Biochemist: Our target is GfcR, a transcriptional regulator from Archaea, and the binder is a small helical protein of 86 residues. Here are the two starting sequences.
Target, GfcR: MKSLEELYNRALELKNKGMSDKEISTELHLSVNTITWLLSKDLKGNSVSDTKIGWRSVGVYGNRIEKIAEVMADIVTEEISLDNVTSIIGITINGIPYATMLSDLLDRELIVYRPHPSGKEGMFSSNFAGVKGKKIVIIDDVISTGETMKRTIEDVHNQGGEVVLCVVLVSKLNSDEINNVPVRSLIRATMVG
Binder, starting design: GDDDDELAALEAILAEAEQLAAGGGSRRDIVELYLEFVQLYQALEEDSGDDEELAEALEEILDAFIDIQVEVVAQANERRRRRRRQ

Backbone model:
Amino acid sequence: MKSLEELYNRALELKNKGMSDKEISTELHLSVNTITWLLSKDLKGNSVSDTKIGWRSVGVYGNRIEKIAEVMADIVTEEISLDNVTSIIGITINGIPYATMLSDLLDRELIVYRPHPSGKEGMFSSNFAGVKGKKIVIIDDVISTGETMKRTIEDVHNQGGEVVLCVVLVSKLNSDEINNVPVRSLIRATMVG
Amino acid sequence: GDDDDELAALEAILAEAEQLAAGGGSRRDIVELYLEFVQLYQALEEDSGDDEELAEALEEILDAFIDIQVEVVAQANERRRRRRRQ
Repeated sequence: MKSLEELYNRALELKNKGMSDKEISTELHLSVNTITWLLSKDLKGNSVSDTKIGWRSVGVYGNRIEKIAEVMADIVTEEISLDNVTSIIGITINGIPYATMLSDLLDRELIVYRPHPSGKEGMFSSNFAGVKGKKIVIIDDVISTGETMKRTIEDVHNQGGEVVLCVVLVSKLNSDEINNVPVRSLIRATMVG
Repeated sequence: GDDDDELAALEAILAEAEQLAAGGGSRRDIVELYLEFVQLYQALEEDSGDDEELAEALEEILDAFIDIQVEVVAQANERRRRRRRQ
């Protein structure tokens, strides 16, 4: 199926050529109601050739987050034995939905990390006594500078836990590790030039 | 004002999350509530500016939601483990 943007652009071209919605409906093999709806949409913020990456079509739907978490689970099981994973940490705010679904898929504890805005030690929320003695996979949606992930790893280690892997949706880093912890991403975003 | 209405809406979503935890709700259900919660939370956080009282209230509500999320997952894991032992 063609993307919604492609359908919109095609319908708009025909409209600008003077075709009625009924004529466009016949040309594109879509109902008149579909054409009317499509032309009423405001499709802004479409990509140009830049580094911005939008993931809103995934990040606002629970069923799509679940499918992405299935891919993350596959990455985790490829990288490490589940016997060496006790817990999943989701980084607040946007890592939590992925970590929640992954915790279900892998049958592991969910812990939430709340970064401190001032860069001081963050906080963990868990039902099972924090991170001490635990072997942890950290989940987030995007790594940009890596500072939040680095602090999370440090806070886990300082409290007696061990981070064995980080998995994210998008990484903007050129490196595949932080503090000697492997980092894996579904999408790597790199600047070229 | 409008900030009070939005804060009340956040508290209503939190109350729904509490009902999910009490009723044995699924991880899928709590994630969908969290996504709704986050959209409103982030909009209100951006509008809070220098209002320390609002920012503190927002932090407290977020912390409460996170605790419920962890609880719902723990309950679901415990139910799964009990079924496996029987």
How does the starting design sit?

Structural biologist: Bear in mind that the poses and the verdicts on binding both come from structure prediction; nobody has measured them. In the model, the binder lays helices 2 and 3 against the target. Helix 2 puts V31, Y34, L35, V38 and Y41 on an oily patch made by the target's I93, I96, P97, T100 and M101, with V60, Y61 and I65 beside it. At one end of that helix, R27 pairs with the target's D104 and R28 with its E66. Helix 3 sets I66, V70 and V73 against the target strands, around L110, V112 and S125. Its D63 forms a salt bridge with the target's R114, while R80 and R84 reach the acidic D104 and D107.

Biochemist: The first step is Q42→L, on binder helix 2. What does swapping a polar side chain for an oily one do there?

Structural biologist: It is predicted to be harmless, with no real change, so the starting design remains the current lead. Q42 only grazes the target's N94, and L42 only grazes the neighbouring I93. The likely reason is that this position sits at the margin, where either side chain has little to hold.

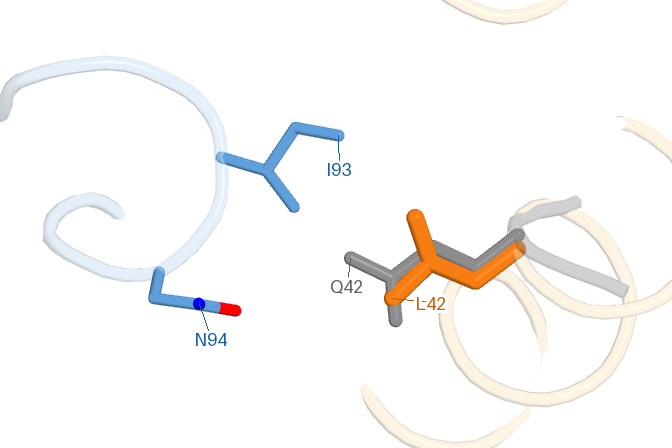
Close-up of Q42→L near the target's I93 and N94, with the old side chain in gray, the new one in orange and the target's residues in blue. Each close-up shows one of several predicted models, with close polar atoms joined by dashes; the text follows the consensus of the predictions, so the two can differ.

Biochemist: Next is V31→Q, also on helix 2, facing the target's P97, T100 and M101. Does a longer, polar side chain work there?

Structural biologist: This one is expected to be a weaker binder, and it is dropped. V31 touches all three of those residues, whereas Q31 keeps only P97. The pose shifts as well: L35 loses V60, V70 loses S125 and A74 loses N127. A plausible reading is that a polar amide is a poor match for a largely oily surface.

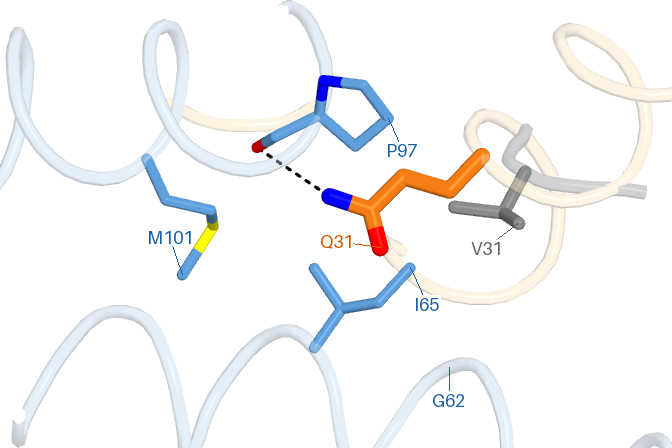
Close-up of V31→Q near the target's G62, I65, P97 and M101, with the old binder laid onto the new pose.

Biochemist: The following step pairs R28→Y with Q42→L. R28 holds the target's E66 through a salt bridge and also rests against N63 and M101. How does the pair do?

Structural biologist: Together they are predicted to destabilize the complex, so the current lead stays as it was. Y28 still reaches E66 through an H-bond and touches M101, but the salt bridge and the N63 contact are gone. L42 now rests on the target's L4, the pose shifts, and V70 loses V112. Since Q42→L alone makes no difference, suspicion falls on R28→Y, probably because tyrosine has no positive charge to offer E66.

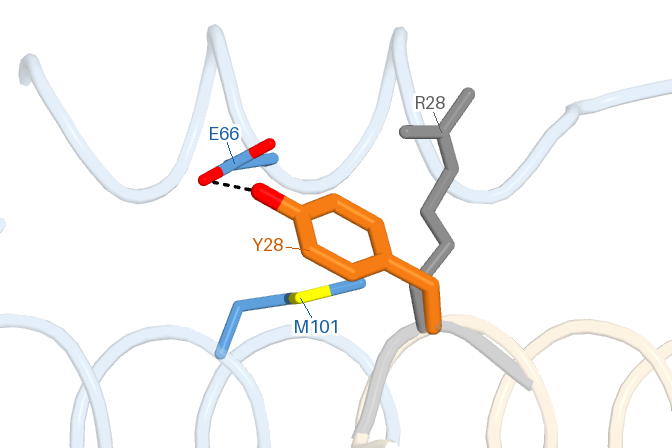
Close-up of R28→Y near the target's E66 and M101, with the old binder laid onto the new pose.

Biochemist: Now E32→D on helix 2 together with R80→K on helix 3. Both keep their charge but shorten or reshape the side chain. What is the verdict?

Structural biologist: The pair is expected to be a stronger binder, and both substitutions are carried forward into the new current lead. Position 32 has only a faint contact with the target's G62 before and after. R80 forms salt bridges with D104 and D107; K80 keeps the one with D104, along with an H-bond to that residue's backbone, but gives up D107. L35 also loses V60. The contacts, if anything, thin out, so they don't explain the gain, and nothing here separates the two substitutions.

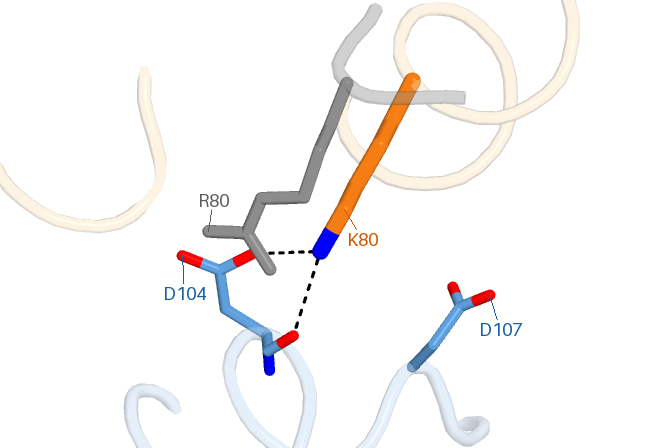
Close-up of R80→K near the target's D104 and D107.

Biochemist: On that new lead, the next step is Q39→D plus E46→A, both on helix 2. One adds a negative charge and the other removes one. Does it matter?

Structural biologist: The pair is predicted to be harmless, neither better nor worse, and it isn't kept. Q39 lightly brushes the target's V60, and D39 lightly brushes R56 instead. Position 46 has no lasting contact in either form. L35 regains V60, yet the prediction doesn't move. Both sites appear to lie too far out to count for much.

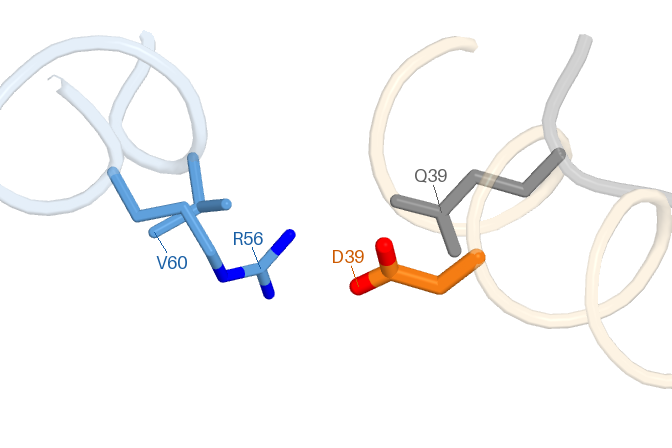
Close-up of Q39→D near the target's R56 and V60.

Biochemist: Then comes Y34→E with D63→E. Y34 sits on I93, I96 and P97 of the target and makes an H-bond to the backbone of I93. D63 holds R114. What happens when both change?

Structural biologist: The complex is predicted to be about as stable as before, and the lead is unchanged. E63 keeps the salt bridge with R114, as its matching charge would suggest. E34 is a different case: it loses I93 and P97, keeps I96, and gains an H-bond to T100. The pose shifts, with R27 picking up M101 and Q42 gaining an H-bond to N94, while V31 loses P97 and Q69 loses both I96 and T100. These gains and losses may offset each other, but the two substitutions aren't tested apart.

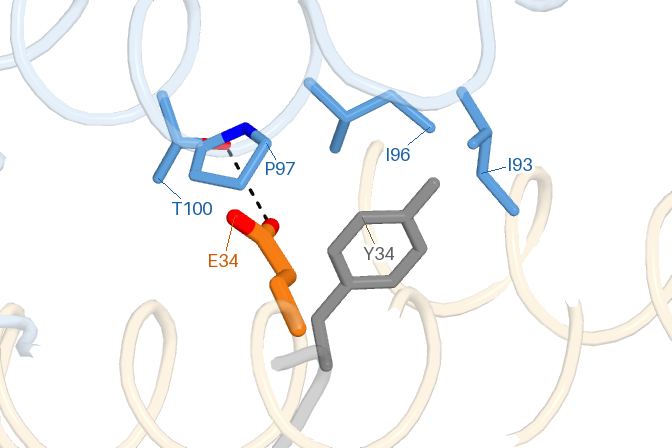
Close-up of Y34→E near the target's I93, I96, P97 and T100.

Biochemist: Next, R27→H alone, at the end of helix 2 that faces the target's D104. It trades a long, charged side chain for a smaller aromatic ring. How does it fare?

Structural biologist: It is predicted to be helpful, and H27 joins D32 and K80 in the current lead. R27 in the previous lead touches D104 and forms a salt bridge with it. H27 gives up that salt bridge but lies against T100, M101 and D104 together. Elsewhere, N77 gains an H-bond to S103. My inference is that a compact, polar aromatic ring suits this mixed surface better than a long charged chain aimed at one acid.

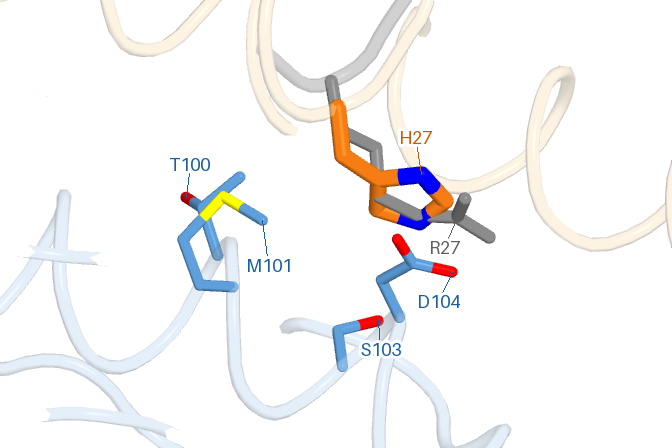
Close-up of R27→H near the target's T100, M101, S103 and D104.

Biochemist: With H27 in place, the next step is V70→L on helix 3, which faces the target's V112, S125, S126 and N127. Is there room for a bigger oily side chain?

Structural biologist: It is predicted to be harmless, level with the lead, and V70 stays. L70 keeps V112 and S125 and adds L110, and its backbone makes an H-bond to N127. Against that, D63 loses its packing against R114, D67 loses its H-bond to S125, and A74 loses N127. Leucine is oily like valine, which may be why the site accepts it, but its extra reach brings no predicted benefit.

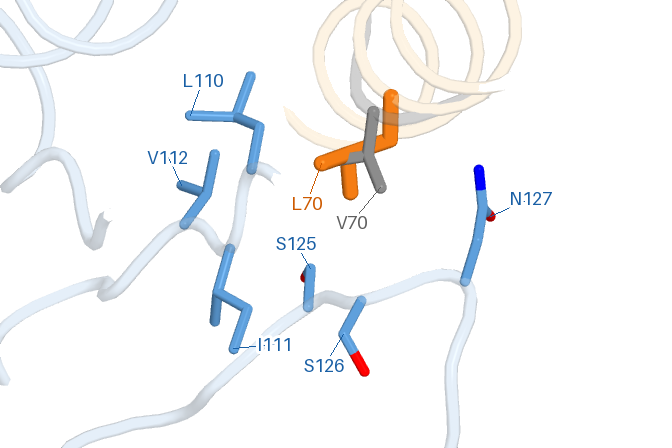
Close-up of V70→L near the target's L110, I111, V112, S125, S126 and N127.

Biochemist: What about G1→S, in the loop at the very start of the binder?

Structural biologist: No change is expected in binding, and G1 stays. Neither residue has a lasting contact with the target. H27 loses M101 in this model, but the prediction holds level, and the contacts offer nothing more to explain.

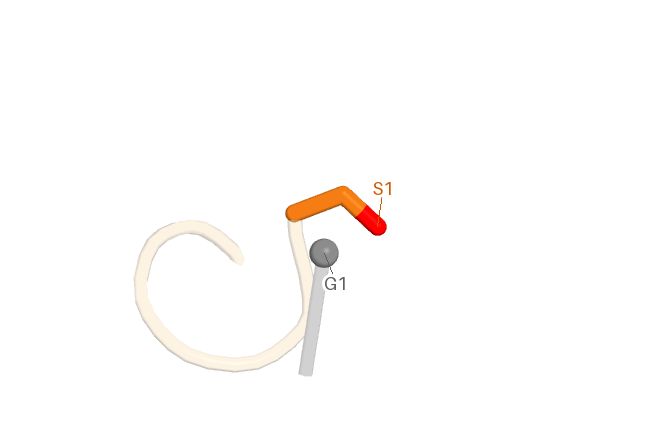
Close-up of G1→S, with no target residue close enough to be drawn.

Biochemist: The next step combines Q42→H with V70→L. Does a ring at position 42 alter the picture for L70?

Structural biologist: The combination is predicted to be neutral, so it isn't adopted. H42 still only skims I93, much as Q42 skims I93 and N94. L70 makes the same contacts as it does alone, and D63 and D67 show the same losses. A74 moves from N127 to F128. The result fits the earlier steps, in which position 42 has little influence and position 70 takes either oily side chain.

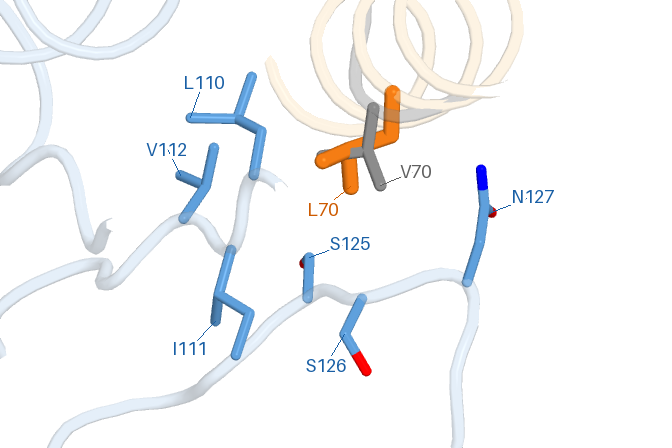
Close-up of V70→L near the target's L110, I111, V112, S125, S126 and N127.

Biochemist: Then E59→N and N77→G, both on helix 3. N77 makes H-bonds to S103 and to the backbone of R108. What does removing its side chain cost?

Structural biologist: Nothing that the prediction registers: the pair is expected to be neither a stronger nor a weaker binder, and the lead stands. G77 loses both H-bonds and only grazes D107, while position 59 has no lasting contact before or after. H27 also loses M101. Perhaps those polar contacts at 77 add little, though the paired test leaves some doubt.

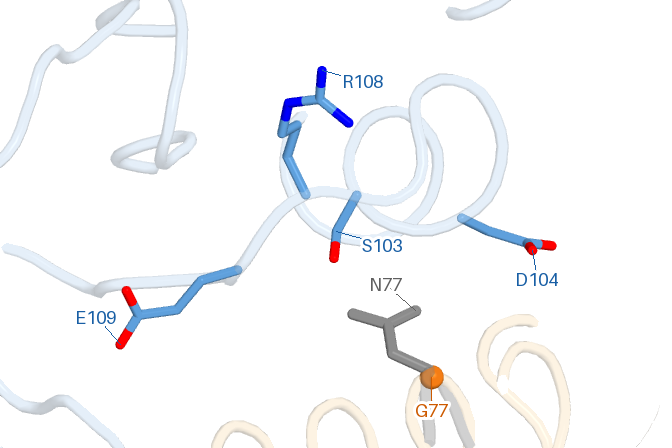
Close-up of N77→G near the target's S103, D104, R108 and E109.

Biochemist: Does E59→N on its own settle that?

Structural biologist: It helps, because E59→N alone is also predicted to be harmless, and it isn't kept. This time N59 makes H-bonds to R114 through both its side chain and its backbone, while H27 loses M101. With E59→N neutral alone and neutral alongside N77→G, there is no sign that the glycine does harm. The new H-bonds to R114 bring no predicted gain either.

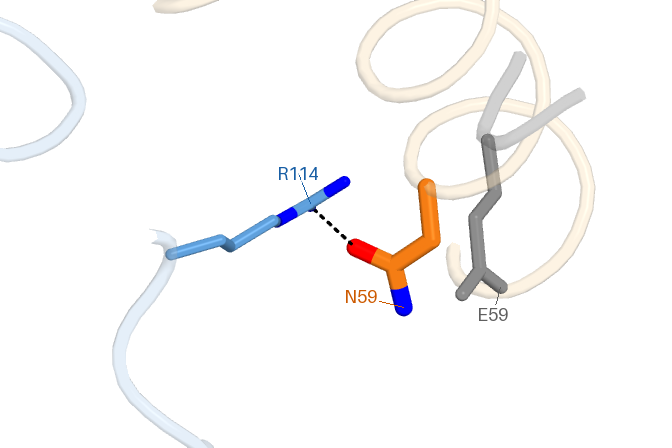
Close-up of E59→N near the target's R114.

Biochemist: Next is Q69→H, in the middle of helix 3, where Q69 makes an H-bond to the target's T100. Can a ring do that job?

Structural biologist: Apparently so: the step is predicted to be harmless, but no improvement, so Q69 remains. H69 keeps the H-bond to T100 and also rests on I96. Both side chains are polar and able to form H-bonds, which probably accounts for the even result.

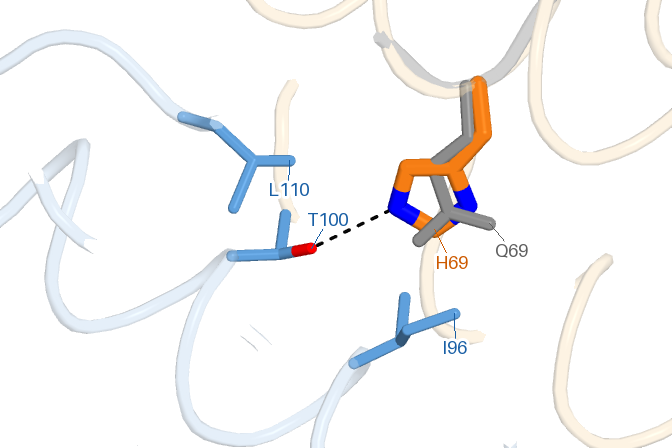
Close-up of Q69→H near the target's I96, T100 and L110, with the old binder laid onto the new pose.

Biochemist: And I66→L, one oily side chain for another of the same size, against I96, V112 and R114?

Structural biologist: The complex is predicted to be neither stabilized nor destabilized, and I66 stays. L66 keeps all three contacts and adds T92. With size and oiliness preserved, a level result is what one would expect.

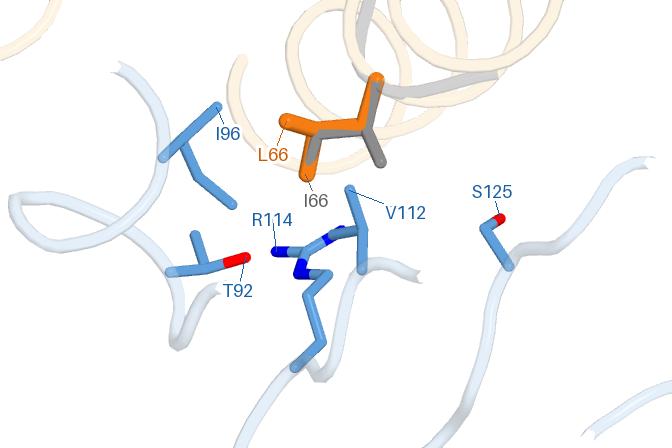
Close-up of I66→L near the target's T92, I96, V112, R114 and S125.

Biochemist: The next step enlarges two oily positions at once, L35→F on helix 2 and V73→L on helix 3. L35 touches Y61, I65 and P97, and V73 touches L110. What comes of it?

Structural biologist: The pair is expected to be a far weaker binder, and it is rejected. F35 keeps only I65, while L73 keeps L110 and adds T100. The pose shifts: H27 loses M101, D63 loses its packing against R114, and I66 loses I96. D32 and E59 pick up new polar contacts, with G62 and R114, but these don't rescue the prediction. The added bulk may not fit between the two proteins, though the step can't say which substitution does the damage.

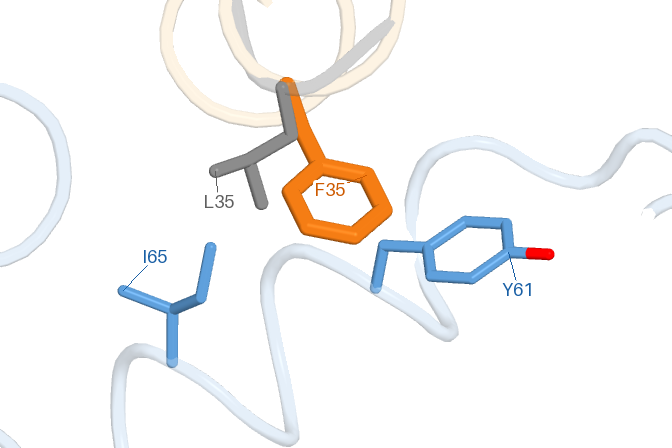
Close-up of L35→F near the target's Y61 and I65, with the old binder laid onto the new pose.

Biochemist: So which design stands at the end?

Structural biologist: The lead set by R27→H, which also carries E32→D and R80→K. It is predicted to be a far stronger binder than the starting design.
Binder, final design: GDDDDELAALEAILAEAEQLAAGGGSHRDIVDLYLEFVQLYQALEEDSGDDEELAEALEEILDAFIDIQVEVVAQANERKRRRRRQ

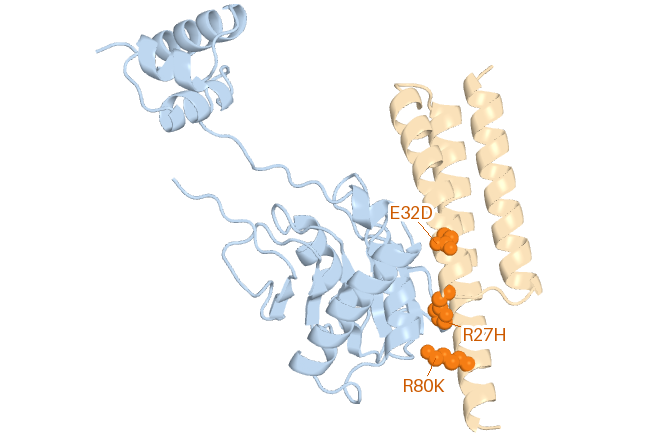
The whole final complex, with the target in pale blue, the binder in pale orange, and the side chains that differ from the start shown as orange spheres.

Biochemist: What does this target want from a binder?

Structural biologist: The predictions favor an oily core with charges matched around it. On helix 2, V31 and L35 cover the patch around P97, and the advice is to keep 31 oily, since glutamine there is predicted to weaken binding. Be wary of extra bulk at 35 and 73, though those two were only enlarged together. Y34 suits the patch, yet glutamate is tolerated there in a paired step with a shifted pose. On helix 3, positions 66 and 70 need an oily side chain, and isoleucine or valine does as well as leucine.

Around that core, opposite charges suit the target. A positive R28 faces E66, and losing that charge is the likely fault in the tyrosine step. K80, R81 and R84 face D104 and D107, and a negative side chain at 63 faces R114. More charge isn't always better, however: at 27, histidine is favored over arginine even without the salt bridge. Position 69 wants a polar side chain that can reach T100, and either glutamine or histidine serves. Positions 1, 39, 42, 46 and 59 offer little to gain from the changes tried. The benefit of D32 with K80 remains a shared one, with no contact that explains it.